Scientist: The target is an NAD(+)--protein-arginine ADP-ribosyltransferase from an unclassified Curtobacterium, possibly just one domain of it.

Target sequence: MVDTSERVQVLLHALSKLPATAGIVFHGGALPGHFRLVGEFSLRGLTATSSDPDVASEGDTVDGLVAFRSRTGRSIAPFSAHPDEREVVFLPGSRFRLVGDVQVERRGVLVTVLDEVIDGAATDDPDALLQACADAIADHEPTHRAPTTPGKFTAELF

Starting minibinder sequence: MPELSEEEVLEAWRKYLKGTFSIDIVKNGIKALERAKKKAKKEGKSKEAQEYVEFQLGIFREILQVLEEVEAEEEEEEEQ

A model of the two together, with the target as the first chain:
Amino acid sequence: MVDTSERVQVLLHALSKLPATAGIVFHGGALPGHFRLVGEFSLRGLTATSSDPDVASEGDTVDGLVAFRSRTGRSIAPFSAHPDEREVVFLPGSRFRLVGDVQVERRGVLVTVLDEVIDGAATDDPDALLQACADAIADHEPTHRAPTTPGKFTAELF
Amino acid sequence: MPELSEEEVLEAWRKYLKGTFSIDIVKNGIKALERAKKKAKKEGKSKEAQEYVEFQLGIFREILQVLEEVEAEEEEEEEQ
């Protein structure tokens, strides 16, 4: 029990040494209401995201997407049994700000947009970020990927 | 909505790591990085480029060590 906790902490430390992956990545579902109320928050979990919105929604099994502008997300593909999922993980303690929501009519999906917060920095040009997230989803060619680890990309954020 | 306990958070982390990483993939990455290290030295790449490959190797080896320790513990638990 205690050894498992210590090993997880060692792995989290090793992951923190990986180069950051900038860009827009997605998690399926909605932002929990308690995070929406505060608008700026840290996540305690290992947050699985993908640059492929079909992977993130697990084949549209959930309504909605949460888009993250990553500044410190780590690409997991080099270590993953499923590198085609293009997974980017946010480590526990990563901090985010709710920027807004955008409806992407071509996909029929509501996207909640978060910006990663580094050192309290403000979101420069939030409307441009909303549009970039909308464009990334609208321009995405459907891959029809089935989830290989059901629930990972759609788990409730915490 | 009740917040997760520390134990629940640790269990969620453990489940993520178990379901996501592959020992075989990490081992193959190490082999590829070892080849890249030899190639960078043979081709006379900058000191900085060579140090970056070594830095990446360090990360992969740390991850592999943890994954192997976790797998060994699970095998012992299943035998009981």

Colleague: All the structures and binding outcomes here are computed predictions, not measurements.

Scientist: What happens with lysine in place of Tyr16, in the binder's first helix?

Colleague: It brings a large predicted loss. Tyr16 lies against the target's Leu46, Glu87, Val89 and Lys152 and hydrogen bonds to Glu87, whereas the candidate has no reliable docked structure. Lysine could pair with Glu87, but it probably cannot replace the ring's broad surface, and Lys152 may repel it.

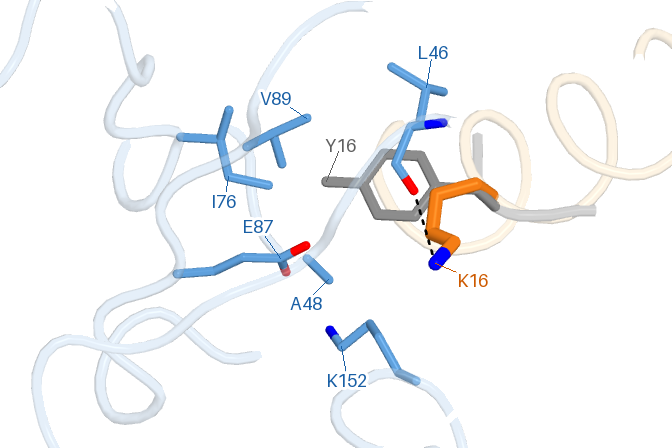
Lysine in place of Tyr16 near the target's Leu46, Glu87, Val89 and Lys152, with the old side chain gray, the new one orange and target residues blue. Throughout, dashed lines are the polar contacts of just the one model drawn; some don't hold up in repeat predictions, and the text doesn't count them.

Scientist: How about lysine in place of Glu6, together with tyrosine in place of Phe21?

Colleague: The pair is predicted to weaken binding sharply, leaving the binder's placement uncertain. Glu6 only grazes the target's Arg44, while Phe21, in the loop after the first helix, nestles against the target's Leu15, Ile76 and Phe79. A hydroxyl may suit that greasy patch poorly, or lysine may repel Arg44; the effects can't be separated.

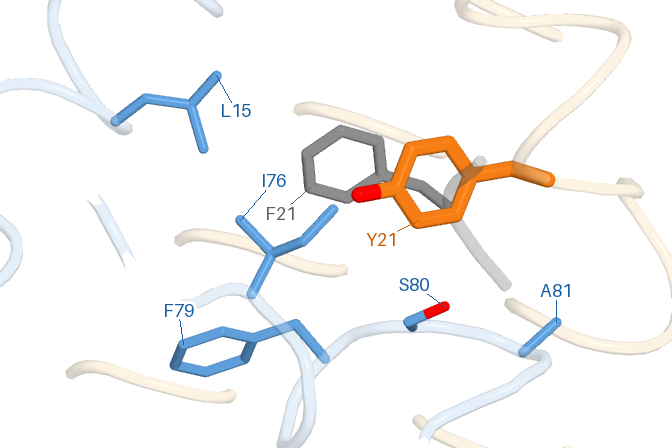
Tyrosine in place of Phe21, with the target's Leu15, Ile76 and Phe79.

Scientist: And alanine in place of Val9, in the first helix?

Colleague: The predicted loss is large. Val9 rests on the target's terminal Phe158, and with alanine no dependable complex emerges. A lone methyl group may leave too little bulk here, though that contact hardly explains so big an effect.

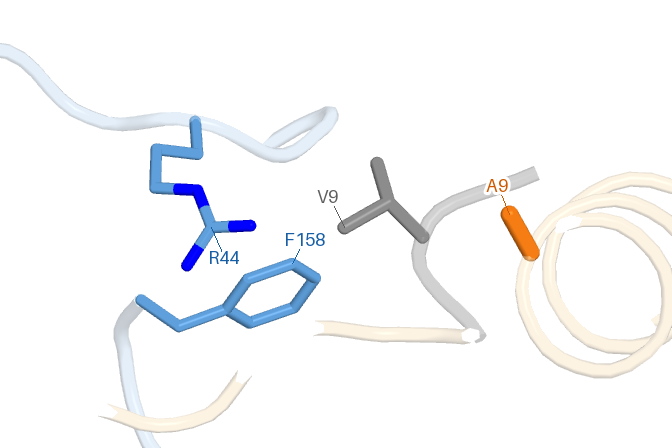
Alanine in place of Val9, with the target's Arg44 and Phe158.

Scientist: What about glutamine in place of Glu6 and methionine in place of Ile63?

Colleague: Together they are predicted to diminish binding. Glutamine skims the target's Arg44 as glutamate does, and methionine, in the third helix, keeps isoleucine's contacts with the target's Leu11 and Phe79. However, binder Val26 loses touch with target Phe79, and binder Glu69 no longer lies snugly against target Arg7. The fit may loosen, but neither mutation can be singled out.

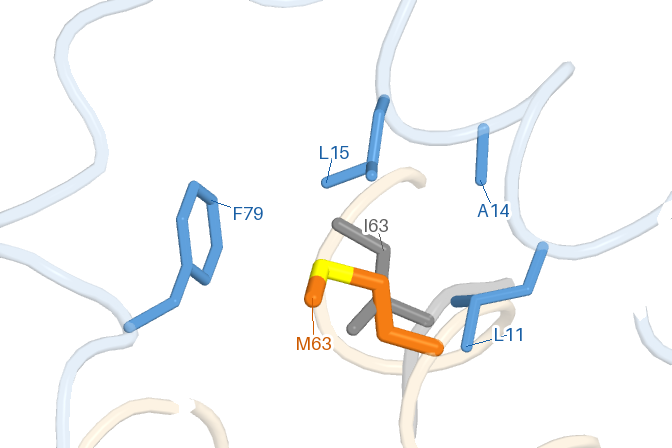
Methionine in place of Ile63, with the target's Leu11, Ala14, Leu15 and Phe79.

Scientist: Suppose we put methionine in place of Leu4, in the binder's opening loop?

Colleague: Predicted binding is essentially unchanged. Both residues touch the target's Phe158 and make a backbone hydrogen bond to its Arg44, so another flexible hydrophobic side chain seems to serve. The parent sequence is still the starting one.

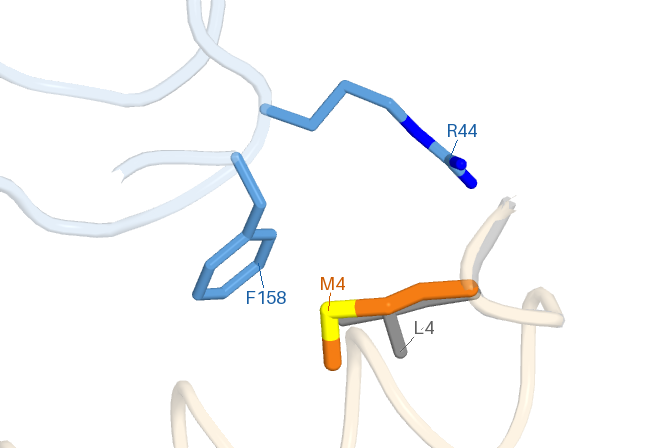
Methionine in place of Leu4, with the target's Arg44 and Phe158.

Scientist: What do tyrosine in place of Ser22 and isoleucine in place of Val26 do?

Colleague: They are predicted to weaken binding greatly. Loop residue Ser22 makes a backbone-to-backbone hydrogen bond with the target's Phe79 and touches its Ala81, while Val26, in the second helix, leans on that same phenylalanine. The candidate cannot be placed with confidence. Either larger side chain might crowd this close approach.

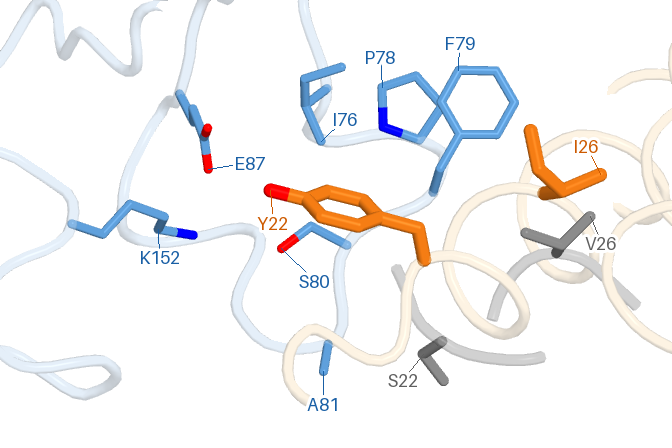
Tyrosine in place of Ser22 and isoleucine in place of Val26, laid onto the parent's pose near the target's Phe79, Ser80 and Ala81.

Scientist: And threonine in place of Gly19, late in the first helix?

Colleague: That gives a predicted gain. Glycine scarcely reaches the target's Thr149 and Lys152, whereas threonine settles against Thr149. A small, partly polar side chain plausibly fills spare room beside these polar neighbors. This candidate becomes the parent sequence.

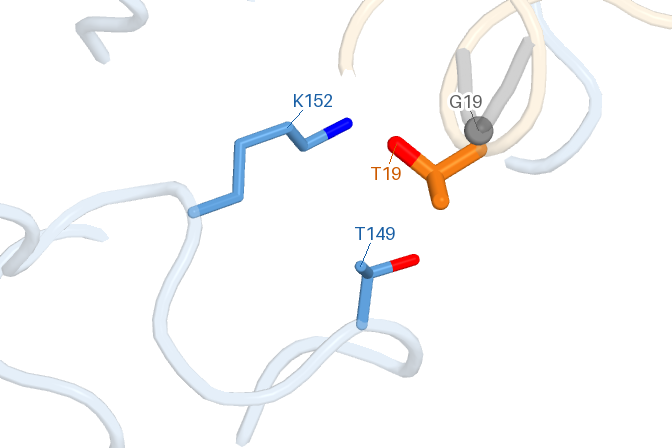
Threonine in place of Gly19, with the target's Thr149 and Lys152.

Scientist: How does tyrosine in place of Glu62, in the third helix, fare?

Colleague: It is predicted to diminish binding substantially. Glu62 touches the target's Ala14 and forms a salt bridge with its Lys17. Tyrosine keeps Ala14 and reaches the target's Val10 but gives up the bridge, and binder Ser22 loses its backbone bond to target Phe79. The added hydrophobic contact apparently cannot compensate.

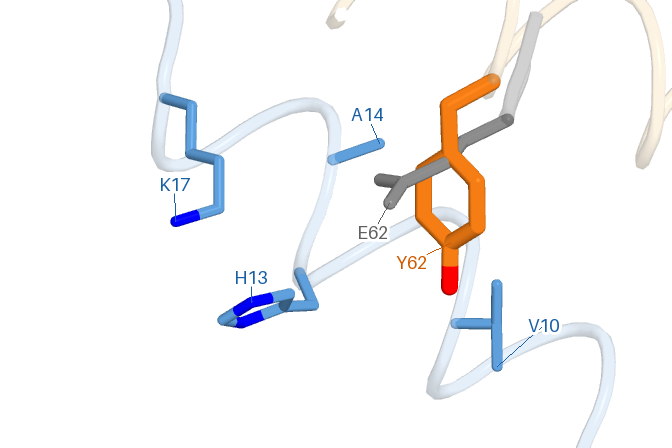
Tyrosine in place of Glu62, with the target's Val10, Ala14 and Lys17.

Scientist: What about arginine in place of Val9?

Colleague: There is little predicted change, so the parent sequence stays. Arginine gives up the target's Phe158 and brings a like charge near its Arg44. Binder Leu4 and Ala12 also lose contacts with those residues, while binder Trp13 picks up target Arg7 and Leu11, and binder Ile63 picks up target Ala14. That resettling may offset the cost. It also suggests that a missing Phe158 contact cannot alone explain the alanine result.

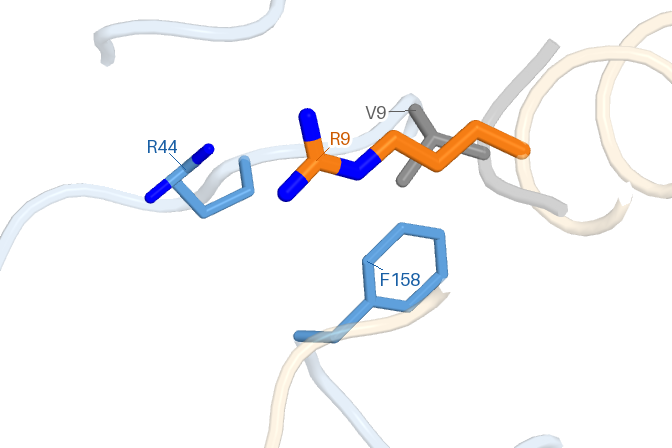
Arginine in place of Val9, with the target's Arg44 and Phe158.

Scientist: And asparagine in place of Phe55, in the third helix?

Colleague: This is predicted to strengthen binding, and it is carried into the parent sequence. Phenylalanine lies against the target's Lys17, while asparagine makes no lasting contact. Elsewhere, binder Tyr16 gains target Ala48, and binder Ile25 gains target Ser80, though binder Thr20 loses its backbone bond to target Ala81. Removing the ring may let the binder seat differently, but the contacts offer no clear explanation.

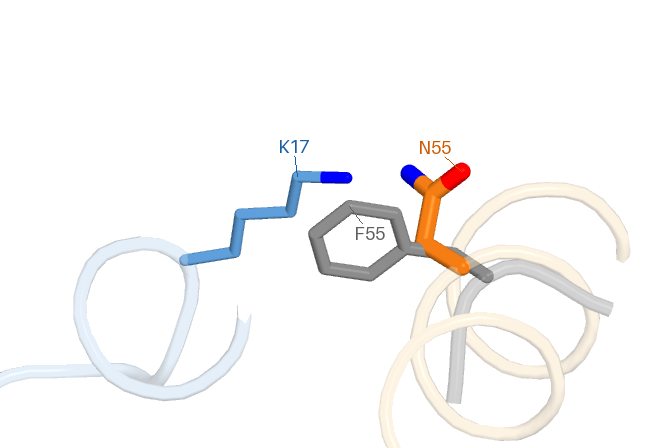
Asparagine in place of Phe55, with the target's Lys17.

Scientist: What comes of isoleucine in place of Leu4 with alanine in place of Val9?

Colleague: A large predicted loss. Isoleucine still touches the target's Phe158 but lacks the backbone bond to its Arg44, and alanine has no stable partner. Binder Ala12 also leaves Phe158, and binder Trp13 loses its hydrogen bond to Arg44, so this end seems to loosen. Alanine carries a large predicted loss by itself in the starting sequence, so isoleucine need not be the cause.

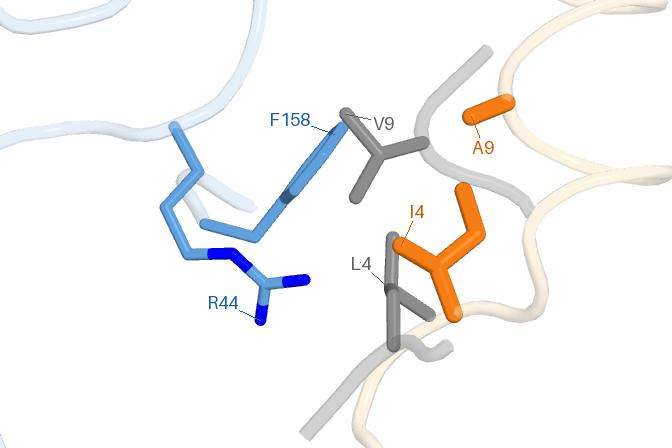
Isoleucine in place of Leu4 and alanine in place of Val9, with the target's Arg44 and Phe158.

Scientist: How about histidine in place of Thr20 and glutamate in place of Gly58?

Colleague: The combination is predicted to boost binding. Thr20, ending the first helix, touches the target's Ile76 and hydrogen bonds to its Lys152; histidine instead lies against Lys152 and the target's Glu87, hydrogen bonding to the latter. In the third helix, Gly58 has no steady partner, while glutamate forms a salt bridge with the target's Lys17. Both plausibly complement these charged patches, despite some contacts lost elsewhere, but neither can take sole credit. Both join the parent sequence.

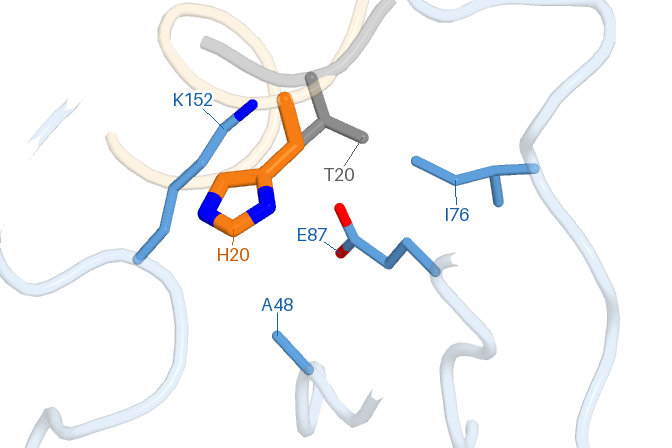
Histidine in place of Thr20, with the target's Ile76, Glu87 and Lys152.

Scientist: And histidine in place of Phe60, in the third helix?

Colleague: Predicted binding holds about level, and the mutation is not kept. Histidine meets the target's Phe79 as phenylalanine does, suggesting that a more polar ring is acceptable here.

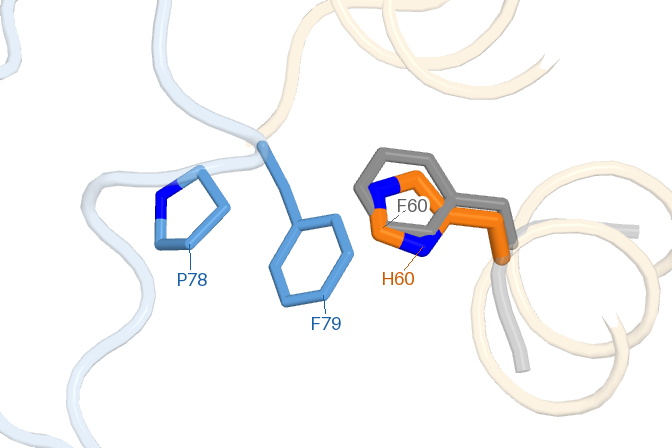
Histidine in place of Phe60, with the target's Pro78 and Phe79.

Scientist: What about aspartate in place of Leu17 and arginine in place of Glu73?

Colleague: These are predicted to weaken binding severely, with no trustworthy arrangement of the complex. Leu17, in the first helix, contacts the target's Leu11, and Glu73, in the third, forms a salt bridge with the target's Arg7. Burying a charge against leucine could be costly, as could turning that attraction into repulsion.

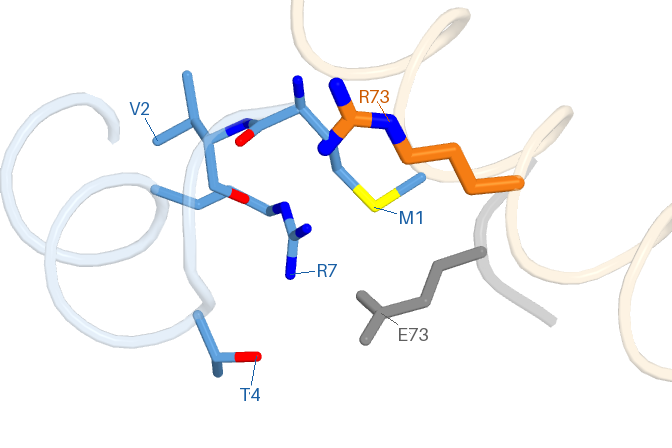
Arginine in place of Glu73, laid onto the parent's pose near the target's Thr4 and Arg7.

Scientist: And aspartate in place of Glu73?

Colleague: That makes no appreciable difference to predicted binding, and the parent sequence stands. The shorter acid preserves the salt bridge with the target's Arg7, so charge seems more important here than length.

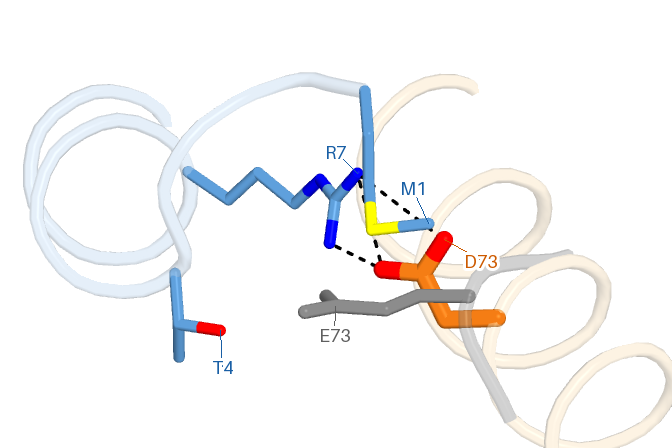
Aspartate in place of Glu73, with the target's Thr4 and Arg7.

Scientist: What happens with phenylalanine in place of Trp13 and valine in place of Ile59?

Colleague: The prediction is about even, so neither is adopted. Trp13, in the first helix, touches the target's Val8, Gly45, Leu46 and Pro92 and hydrogen bonds to its Arg44 backbone. Phenylalanine retains only Val8 and Leu46 but adds target Leu11. Valine, in the third helix, keeps the target's Lys17 and Leu18 and adds its Ala14. Hydrophobic coverage may be sufficient without the hydrogen bond, though one mutation could mask the other.

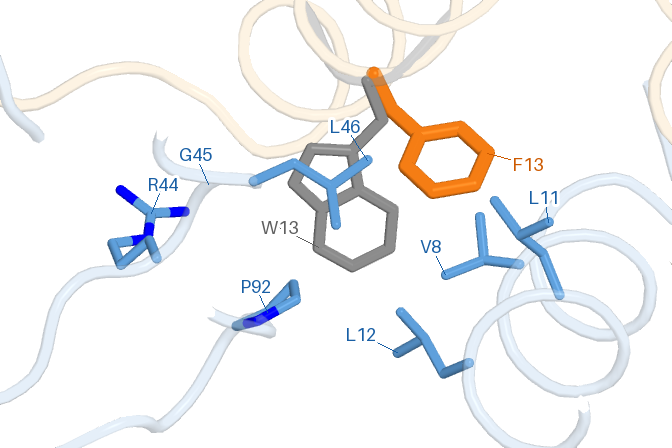
Phenylalanine in place of Trp13, with the target's Val8, Leu11, Arg44, Leu46 and Pro92.

Scientist: And isoleucine in place of Phe21 with leucine in place of Ser22?

Colleague: The predicted loss is steep, and no convincing bound structure remains. Isoleucine may not fill the ring's space among the target's Leu15, Ile76 and Phe79, or leucine may crowd Ser22's backbone pairing with Phe79. Their separate effects are unknown.

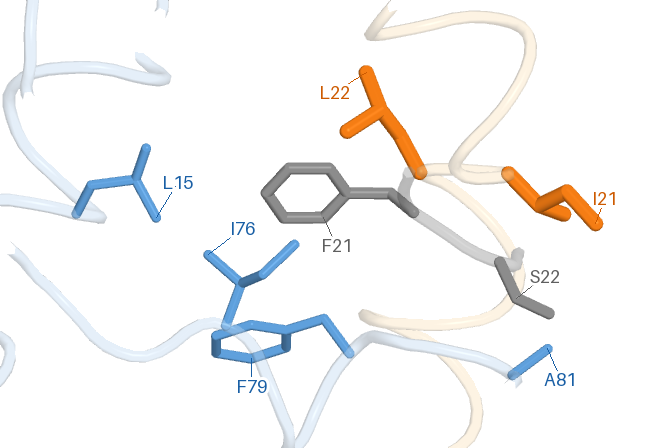
Isoleucine in place of Phe21 and leucine in place of Ser22, laid onto the parent's pose near the target's Leu15, Ile76, Phe79 and Ala81.

Scientist: Which design comes out best overall?

Colleague: The one carrying Thr19, His20, Asn55 and Glu58. It is predicted to bind far better than the start, with a confidently modelled interface.

Final sequence: MPELSEEEVLEAWRKYLKTHFSIDIVKNGIKALERAKKKAKKEGKSKEAQEYVENQLEIFREILQVLEEVEAEEEEEEEQ

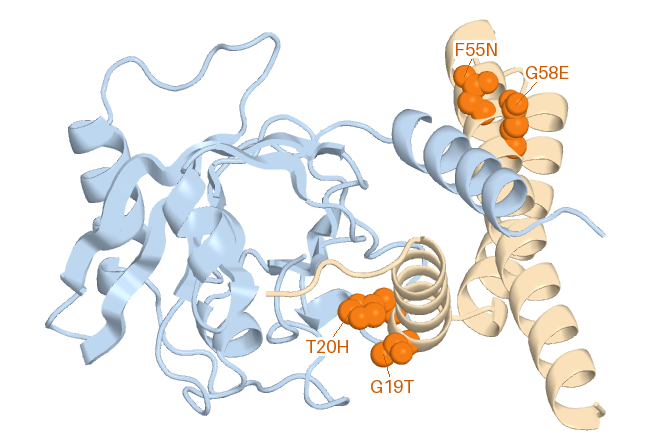
The final complex, with the target pale blue, the binder pale orange and side chains that differ from the start as orange spheres.

Scientist: So what does this target want from a binder?

Colleague: The predictions favor a hydrophobic center bordered by matching polar groups. On the binder, that means an aromatic residue at 13 and Tyr16 over the target's Leu46, Leu17 against target Leu11, and Phe21, Ile25, Val26, Ile63 and a ring at 60 around target Phe79. Leucine or methionine at binder position 4, with Val9, covers target Phe158.

At the edges, they favor binder acids at 58 and 62 for target Lys17, and at 69 and 73 for target Arg7. They also favor Thr19 beside target Thr149, His20 beside target Glu87 (seen only together with Glu58), and asparagine over phenylalanine at 55.

They disfavor alanine at binder position 9, lysine at 16 and tyrosine at 62. On evidence from paired mutations only, they also caution against altering the binder's Phe21 and Ser22, putting a charge at 17, or reversing the charge at 73.